# Editing a nanobody against a DUF2783 protein

Target, a DUF2783 domain-containing protein from Rhizobiaceae: MKTIDNSTHTIAKPPLSPPDISLVERAFLRSLDMLHLSTRDPEAVRLAALAIHLFQTGLHDEDFLRRALLEAGEQRDDR

Starting nanobody (VHH): QVQLQESGGGLVQPGGSLRLSCAASGTTFRSIIMGWYRQAPGKERELVASIINGGTTGYAESVEGRFTISRDNVKNTLYLQMNSLKPEDTAMYYCRDLLSSSWGQGTQVTVSS

Here is the predicted structure of the unmutated complex.
């Protein structure tokens, strides 16, 4: 996992690996289930982008990431 | 916009303790998740502790049991209590609202015998 590239090569953030994508997807889908949202809900689109962002900030624990997404969905409870 | 100012760093002997503070201003009252990062010379910046609004916390394995993150929503202040400090904890420490892309200037922690 790389959060800052400061060695000798071009400064580009690496893409998520297949296991990382799977972890993010599981956390995201579980959070939608707990929020009673479908993947077609506009809020789900926002939470998907947020899940990727939070993973890239260093949240690599699936359960913690899911809890963060749930809190984010509940704070935007103005549906 | 979140404005963050870290403080509380310093020089301490191995086994010692420090408490870092992060004063938050602007629109931080609605921050959902905050964290502390550290970056040692020549190393990547790493997340060491995080706290979700509502109180759930998470820690990097290397600091679990020694560091405690907390927040005071009245004072808009994030804390990192660091106990049993080791030389490998030497780093610049940053607080961050994890929903933001902004970083503060950090506070230096040096653990030296």
């Amino acid at each position: 996992m790389k959060t800052i590239d400061n060695s000798t090569h071009t400064i580009a953030k690496p893409p998520l690996s297949p296991p990382d994508i799977s972890l993010v997807e599981r956390a995201f889908l579980r959070s939608l289930d707990m929020l009673h949202l479908s993947t077609r809900d506009p809020e789900a689109v926002r939470l998907a982008a947020l899940a990727i962002h939070l993973f890239q900030t260093g949240l690599h624990d699936e359960d913690f990431l899911r809890r963060a997404l749930l809190e984010a969905g509940e704070q935007r409870d103005d549906r | 916009q979140v404005q963050l100012q870290e403080s509380g760093g310093g020089l301490v002997q191995p086994g010692g303790s420090l408490r870092l503070s992060c004063a938050a201003s602007g629109t931080t009252f609605r921050s959902i998740i905050m964290g502390w990062y550290r970056q040692a010379p020549g190393k990547e910046r790493e997340l060491v502790a995080s706290i979700i609004n509502g109180g759930t916390t998470g820690y990097a394995e290397s600091v679990e049991g020694r560091f405690t993150i907390s927040r005071d929503n009245v004072k808009n202040t994030l804390y990192l209590q660091m106990n049993s400090l080791k030389p490998e904890d030497t780093a610049m420490y940053y607080c961050r609202d994890l929903l933001s892309s902004s970083w503060g200037q950090g506070t230096q922690v040096t653990v030296s015998s």

The target site includes helical residues Leu50, His53, Leu54, Thr57, Phe64, Arg67, Ala68, Glu71, Ala72 and Gln75, with Lys13, Gly58, Leu59 and Asp61 in nearby loops. Numbering is sequential along each chain, not by an antibody scheme, and all edits are to the binder. Structures and binding effects are computed, not measured, and may be mistaken.

## 1. N53Y and L99G

The predicted outcome of N53Y with L99G is a loss in target engagement. In the starting design, CDR2 Asn53 rests against target Glu71, and CDR3 Leu99 against target Leu50 and Leu54. The variant has no reliable pose. Glycine removes a hydrophobic side chain and tyrosine adds bulk, so either could be responsible.

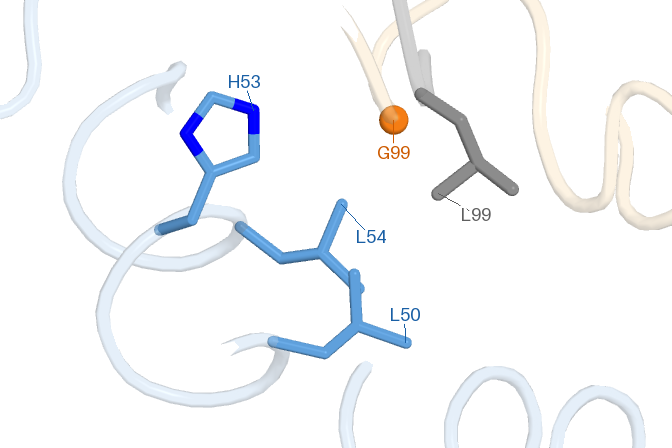
L99G near target Leu50, His53 and Leu54, with the old side chain gray, the new one orange and target residues blue. The close-ups each come from a single predicted structure, whose polar contacts are dashed; some don't hold up in repeat predictions, and the text doesn't count them.

## 2. I33T and S50G

Grafting I33T and S50G onto the best design so far, still the starting one, greatly loosens its predicted grip. CDR1 Ile33 covers target Leu59 and Phe64, and CDR2 Ser50 also meets Phe64. The variant cannot be placed with confidence. Both edits may weaken packing around that ring, but their effects are not separable.

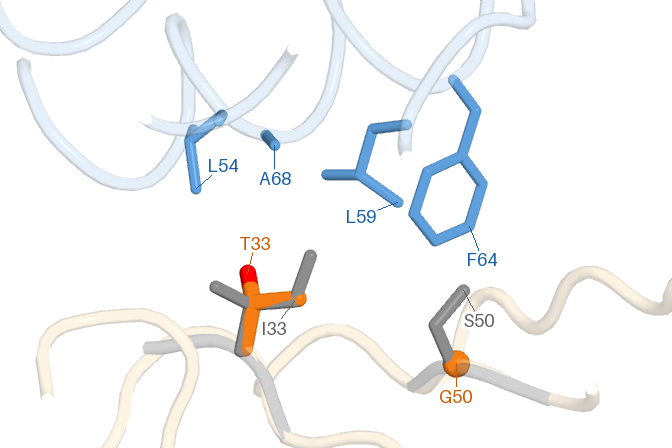
I33T and S50G overlaid on the earlier pose, near target Leu59 and Phe64.

## 3. N53L

Variant N53L gives a predicted affinity loss. Leucine keeps the contact with target Glu71 and reaches Gln75, but the pose shifts. A greasy side chain is probably a poor partner for these polar residues.

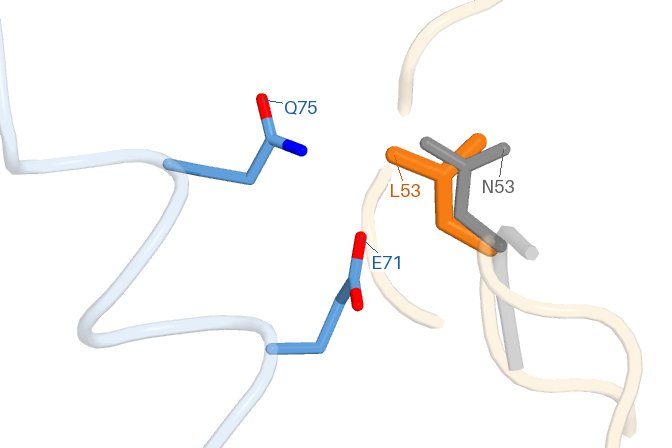
N53L beside target Glu71 and Gln75.

## 4. S50Y

The S50Y variant, set against the best design so far, is predicted to be a much weaker binder. No dependable pose emerges. Serine sits directly against target Phe64, and there may be no room for a second ring.

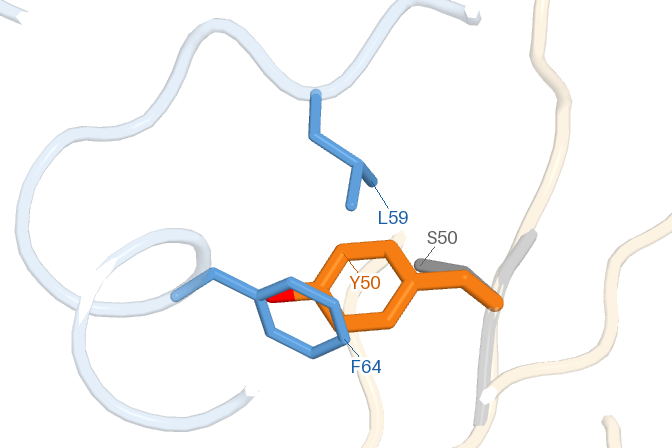
S50Y overlaid on the earlier pose, near target Leu59 and Phe64.

## 5. R30N and S50N

According to the structural model, R30N with S50N sharply decreases binding. CDR1 Arg30 only grazes target Gln75, while Ser50 lies against Phe64. The variant's placement is uncertain. Crowding at position 50 is plausible, though losing the arginine may also matter.

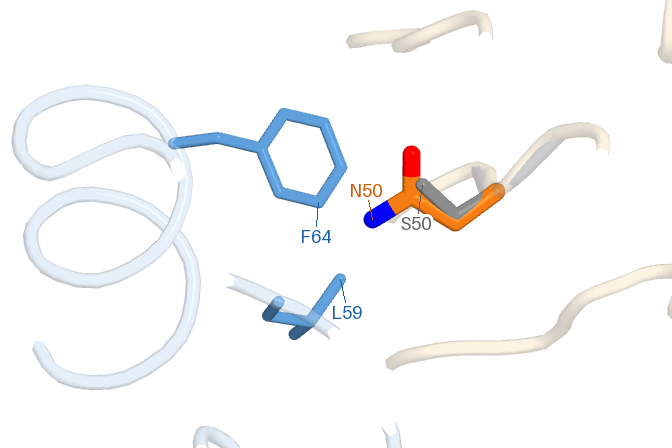
S50N overlaid on the earlier pose, near target Leu59 and Phe64.

## 6. L99Y

Following L99Y, the complex shows impaired predicted binding. Leucine's fit against target Leu50 and Leu54 gives way to an unresolved pose. This aliphatic patch may not accommodate a long ring with a polar tip.

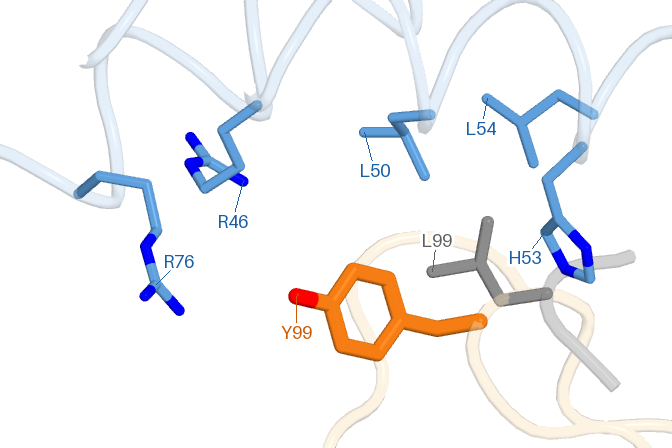
L99Y near target Leu50, His53 and Leu54.

## 7. S50M

The predicted outcome of S50M is a large loss, with no trustworthy pose. Methionine is flexible and usually suits an aromatic neighbour like target Phe64, so the result points to limited space around binder Ser50.

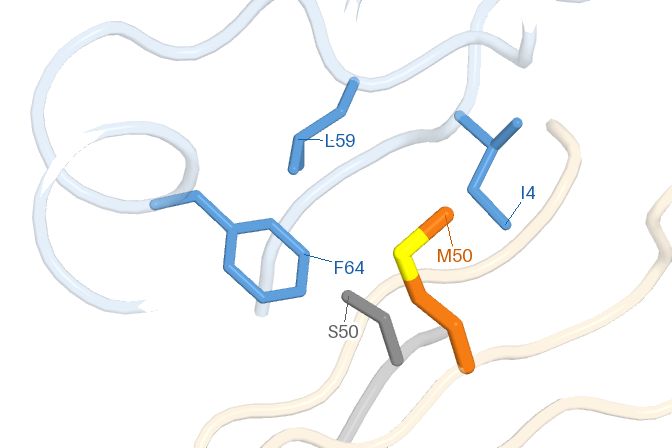
S50M near target Ile4, Leu59 and Phe64.

## 8. I52V

Grafting I52V onto the best design so far greatly weakens its predicted hold. CDR2 Ile52 lies along the target helix, touching Phe64, Arg67, Ala68 and Glu71. Valine is only one carbon smaller, yet the pose becomes uncertain. Isoleucine's full reach seems necessary to fill this surface.

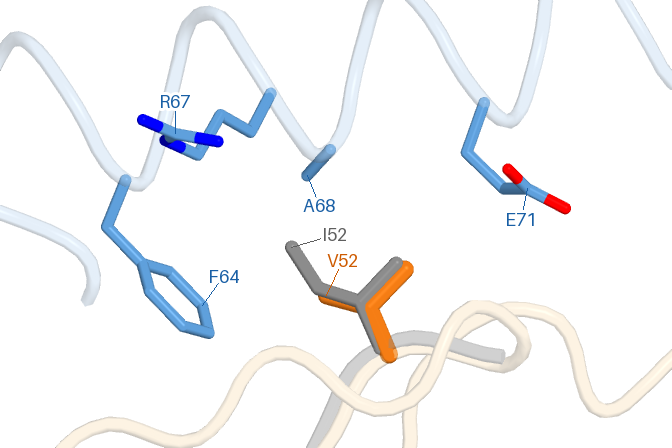
I52V overlaid on the earlier pose, near target Phe64, Arg67, Ala68 and Glu71.

## 9. T57N

Variant T57N gives a large predicted drop in affinity and no settled pose. The binder's Thr57, in CDR2, only brushes target Phe64, so contacts do not explain the effect. The branched threonine may help hold CDR2 in shape.

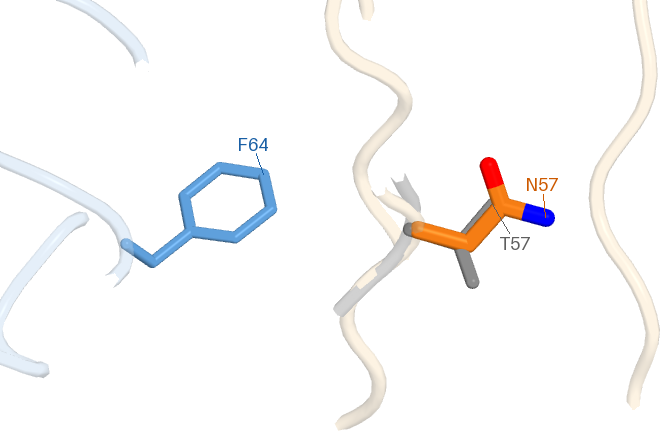
Binder edit T57N overlaid on the earlier pose, near target Phe64.

## 10. I52P and L98F

The variant with I52P and L98F is expected to bind far more weakly than the best design so far. Ile52 supplies the helix contact, while CDR3 Leu98 leans on target Thr57 and Leu59 and has a backbone hydrogen bond with His53. The new pose is unreliable. Proline could distort CDR2 and phenylalanine could crowd CDR3, but neither is tested alone.

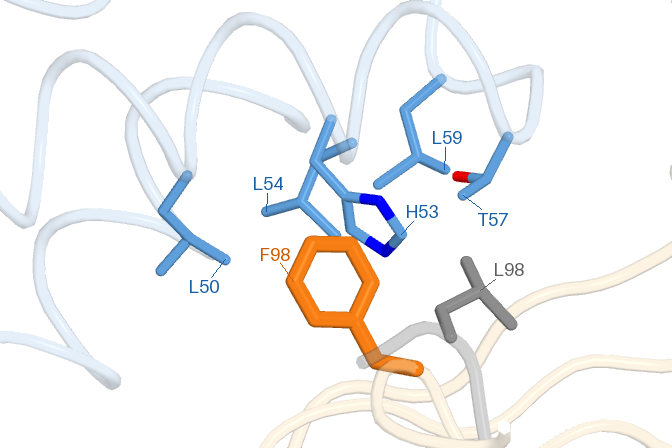
L98F overlaid on the earlier pose, near target His53, Thr57 and Leu59.

## 11. I33D

According to the structural model, I33D strongly decreases binding, leaving no credible pose. Aspartate would put a charge where isoleucine covers target Leu59 and Phe64, probably shedding water with no partner to compensate.

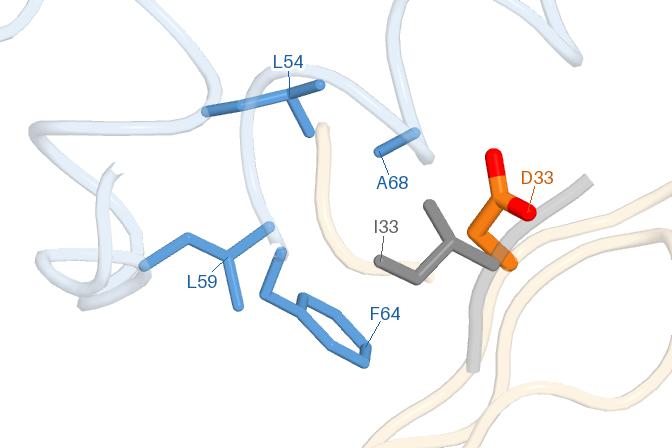
I33D overlaid on the earlier pose, near target Leu59 and Phe64.

## 12. S50V

Following S50V, predicted binding is impaired. Valine keeps target Phe64 and adds Leu59, but the pose shifts and binder Ile33 loses both of those partners. Even modest bulk here appears to displace a neighbour, in line with the larger residues tried at position 50.

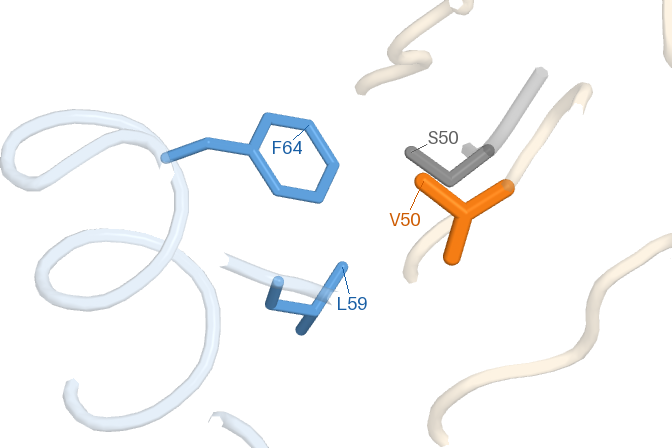
S50V beside target Leu59 and Phe64.

## 13. I52E and L98N

The predicted outcome of I52E with L98N is a severe loss. Polar groups replace hydrophobic side chains that meet the target around Phe64 and Leu59, and no clear pose remains. Glutamate might also be repelled by target Glu71, though the blame cannot be divided between the edits.

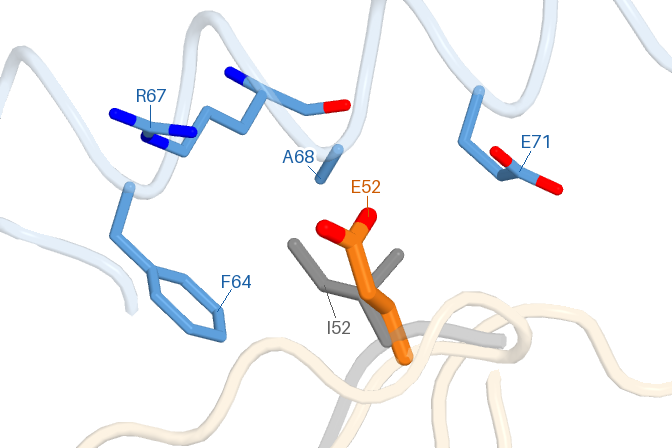
I52E overlaid on the earlier pose, near target Phe64, Arg67, Ala68 and Glu71.

## 14. N53G

Grafting N53G onto the best design so far leaves its predicted grip about the same. Glycine keeps only a faint contact with target Glu71, and binder Ile33 trades Leu59 and Phe64 for Ala68. The asparagine side chain seems dispensable, but the edit is not carried forward.

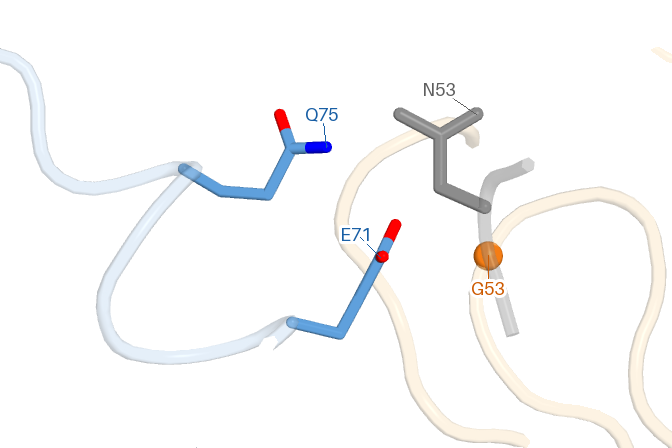
N53G beside target Glu71 and Gln75.

## 15. L99I

Variant L99I gives a predicted affinity gain. Isoleucine keeps target Leu50 but leaves Leu54. Elsewhere, binder Arg96 gains target Thr57, and framework Leu47 loses target Leu59. These exchanges do not clearly explain the gain, though branching nearer the backbone may seat CDR3 better while keeping it aliphatic. This becomes the best design so far.

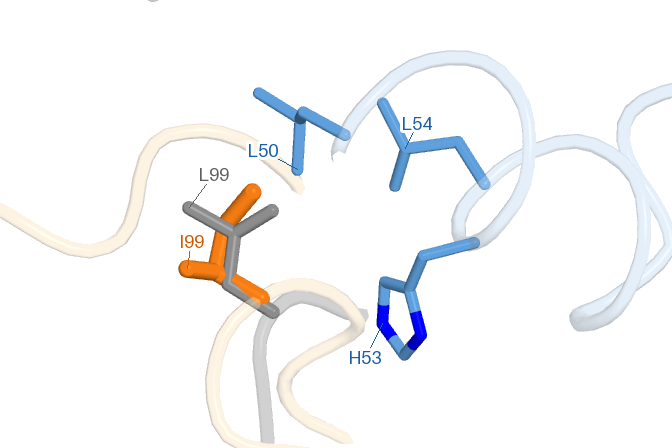
L99I near target Leu50, His53 and Leu54.

## 16. I32L

The I32L variant, set against the L99I design, is a much weaker binder in the model. CDR1 position 32 still touches target Glu71 and Ala72, but the pose shifts: binder Asn53 loses Glu71, and binder Ile99 loses Leu50. Isoleucine's shape may set the alignment of the whole interface.

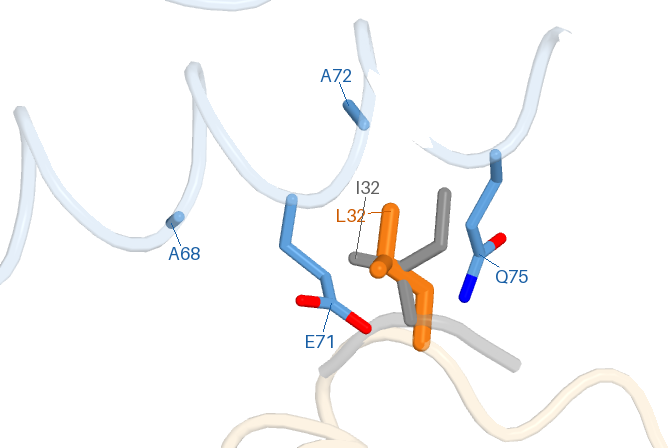
I32L near target Ala68, Glu71, Ala72 and Gln75.

## 17. I33V

According to the structural model, I33V increases binding. Valine keeps target Phe64 and exchanges Leu59 for Ala68, while binder Ile99 gains target Leu54. Unlike the threonine and aspartate tried here, valine stays nonpolar, and its smaller size may let the surfaces settle together. The best design so far now carries L99I and I33V.

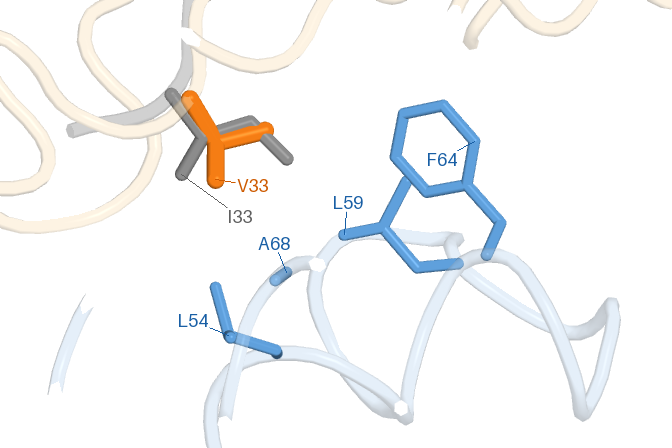
I33V near target Leu54, Leu59, Phe64 and Ala68.

## 18. G54S and G58N

Following G54S and G58N, both in CDR2, the complex shows improved predicted binding. Binder position 54, previously without a steady contact, now skims target Glu71. Binder Asn58 lies against target Phe64, which glycine only grazed. Fuller coverage of the ring or a stiffer loop could help, but neither edit can be credited alone. Both are kept.

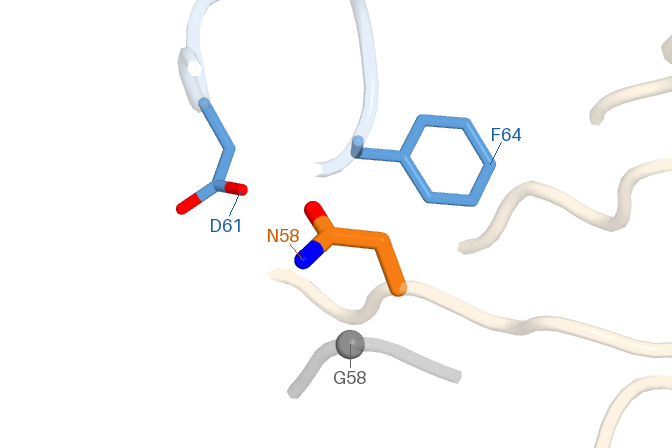
Binder edit G58N near target Asp61 and Phe64.

## The final design

The best design overall carries I33V, G54S, G58N and L99I. Its interface is modelled with confidence, and it is predicted to bind far better than the start.

Final sequence: QVQLQESGGGLVQPGGSLRLSCAASGTTFRSIVMGWYRQAPGKERELVASIINSGTTNYAESVEGRFTISRDNVKNTLYLQMNSLKPEDTAMYYCRDLISSSWGQGTQVTVSS

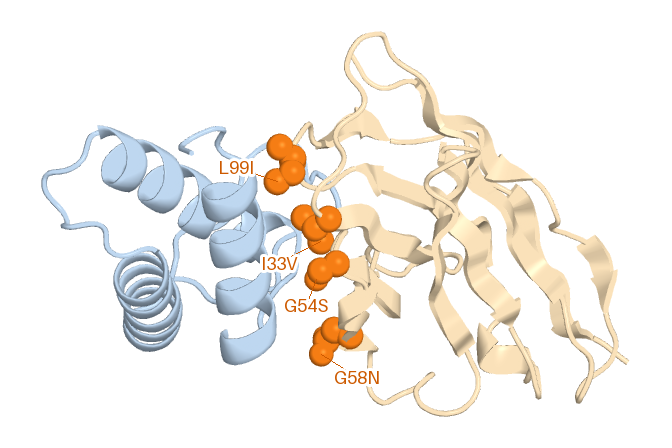
The whole final complex, with the target pale blue, the binder pale orange and side chains that differ from the start as orange spheres.

## What this target wants

The predictions favor a close fit around target Phe64, supplied by binder Val33, Ser50, Ile52, Thr56 and Asn58. Position 33 does best small and nonpolar, and position 50 as serine. Isoleucine is preferred at both 32 and 52, along the helix bearing target Glu71, where even conservative swaps are costly.

At the other patch, the predictions favor aliphatic CDR3 side chains: Ile99 against target Leu50 and Leu54, and Leu98, changed only in paired edits, against target Thr57 and Leu59. Modelled hydrogen bonds complete the fit. Target His53 bonds with binder Ser101 and through backbone links with binder residues 98 and 99, while framework Tyr37 bonds to the backbone of target Thr57. Binder Arg96 also touches that threonine but lies near the like-charged target Lys13, an untested possible drawback.

The predictions disfavor added bulk at binder position 50, aspartate at 33, leucine at 53, asparagine at 57 and tyrosine at 99. A new contact is of doubtful value if it shifts the pose or displaces a neighbour.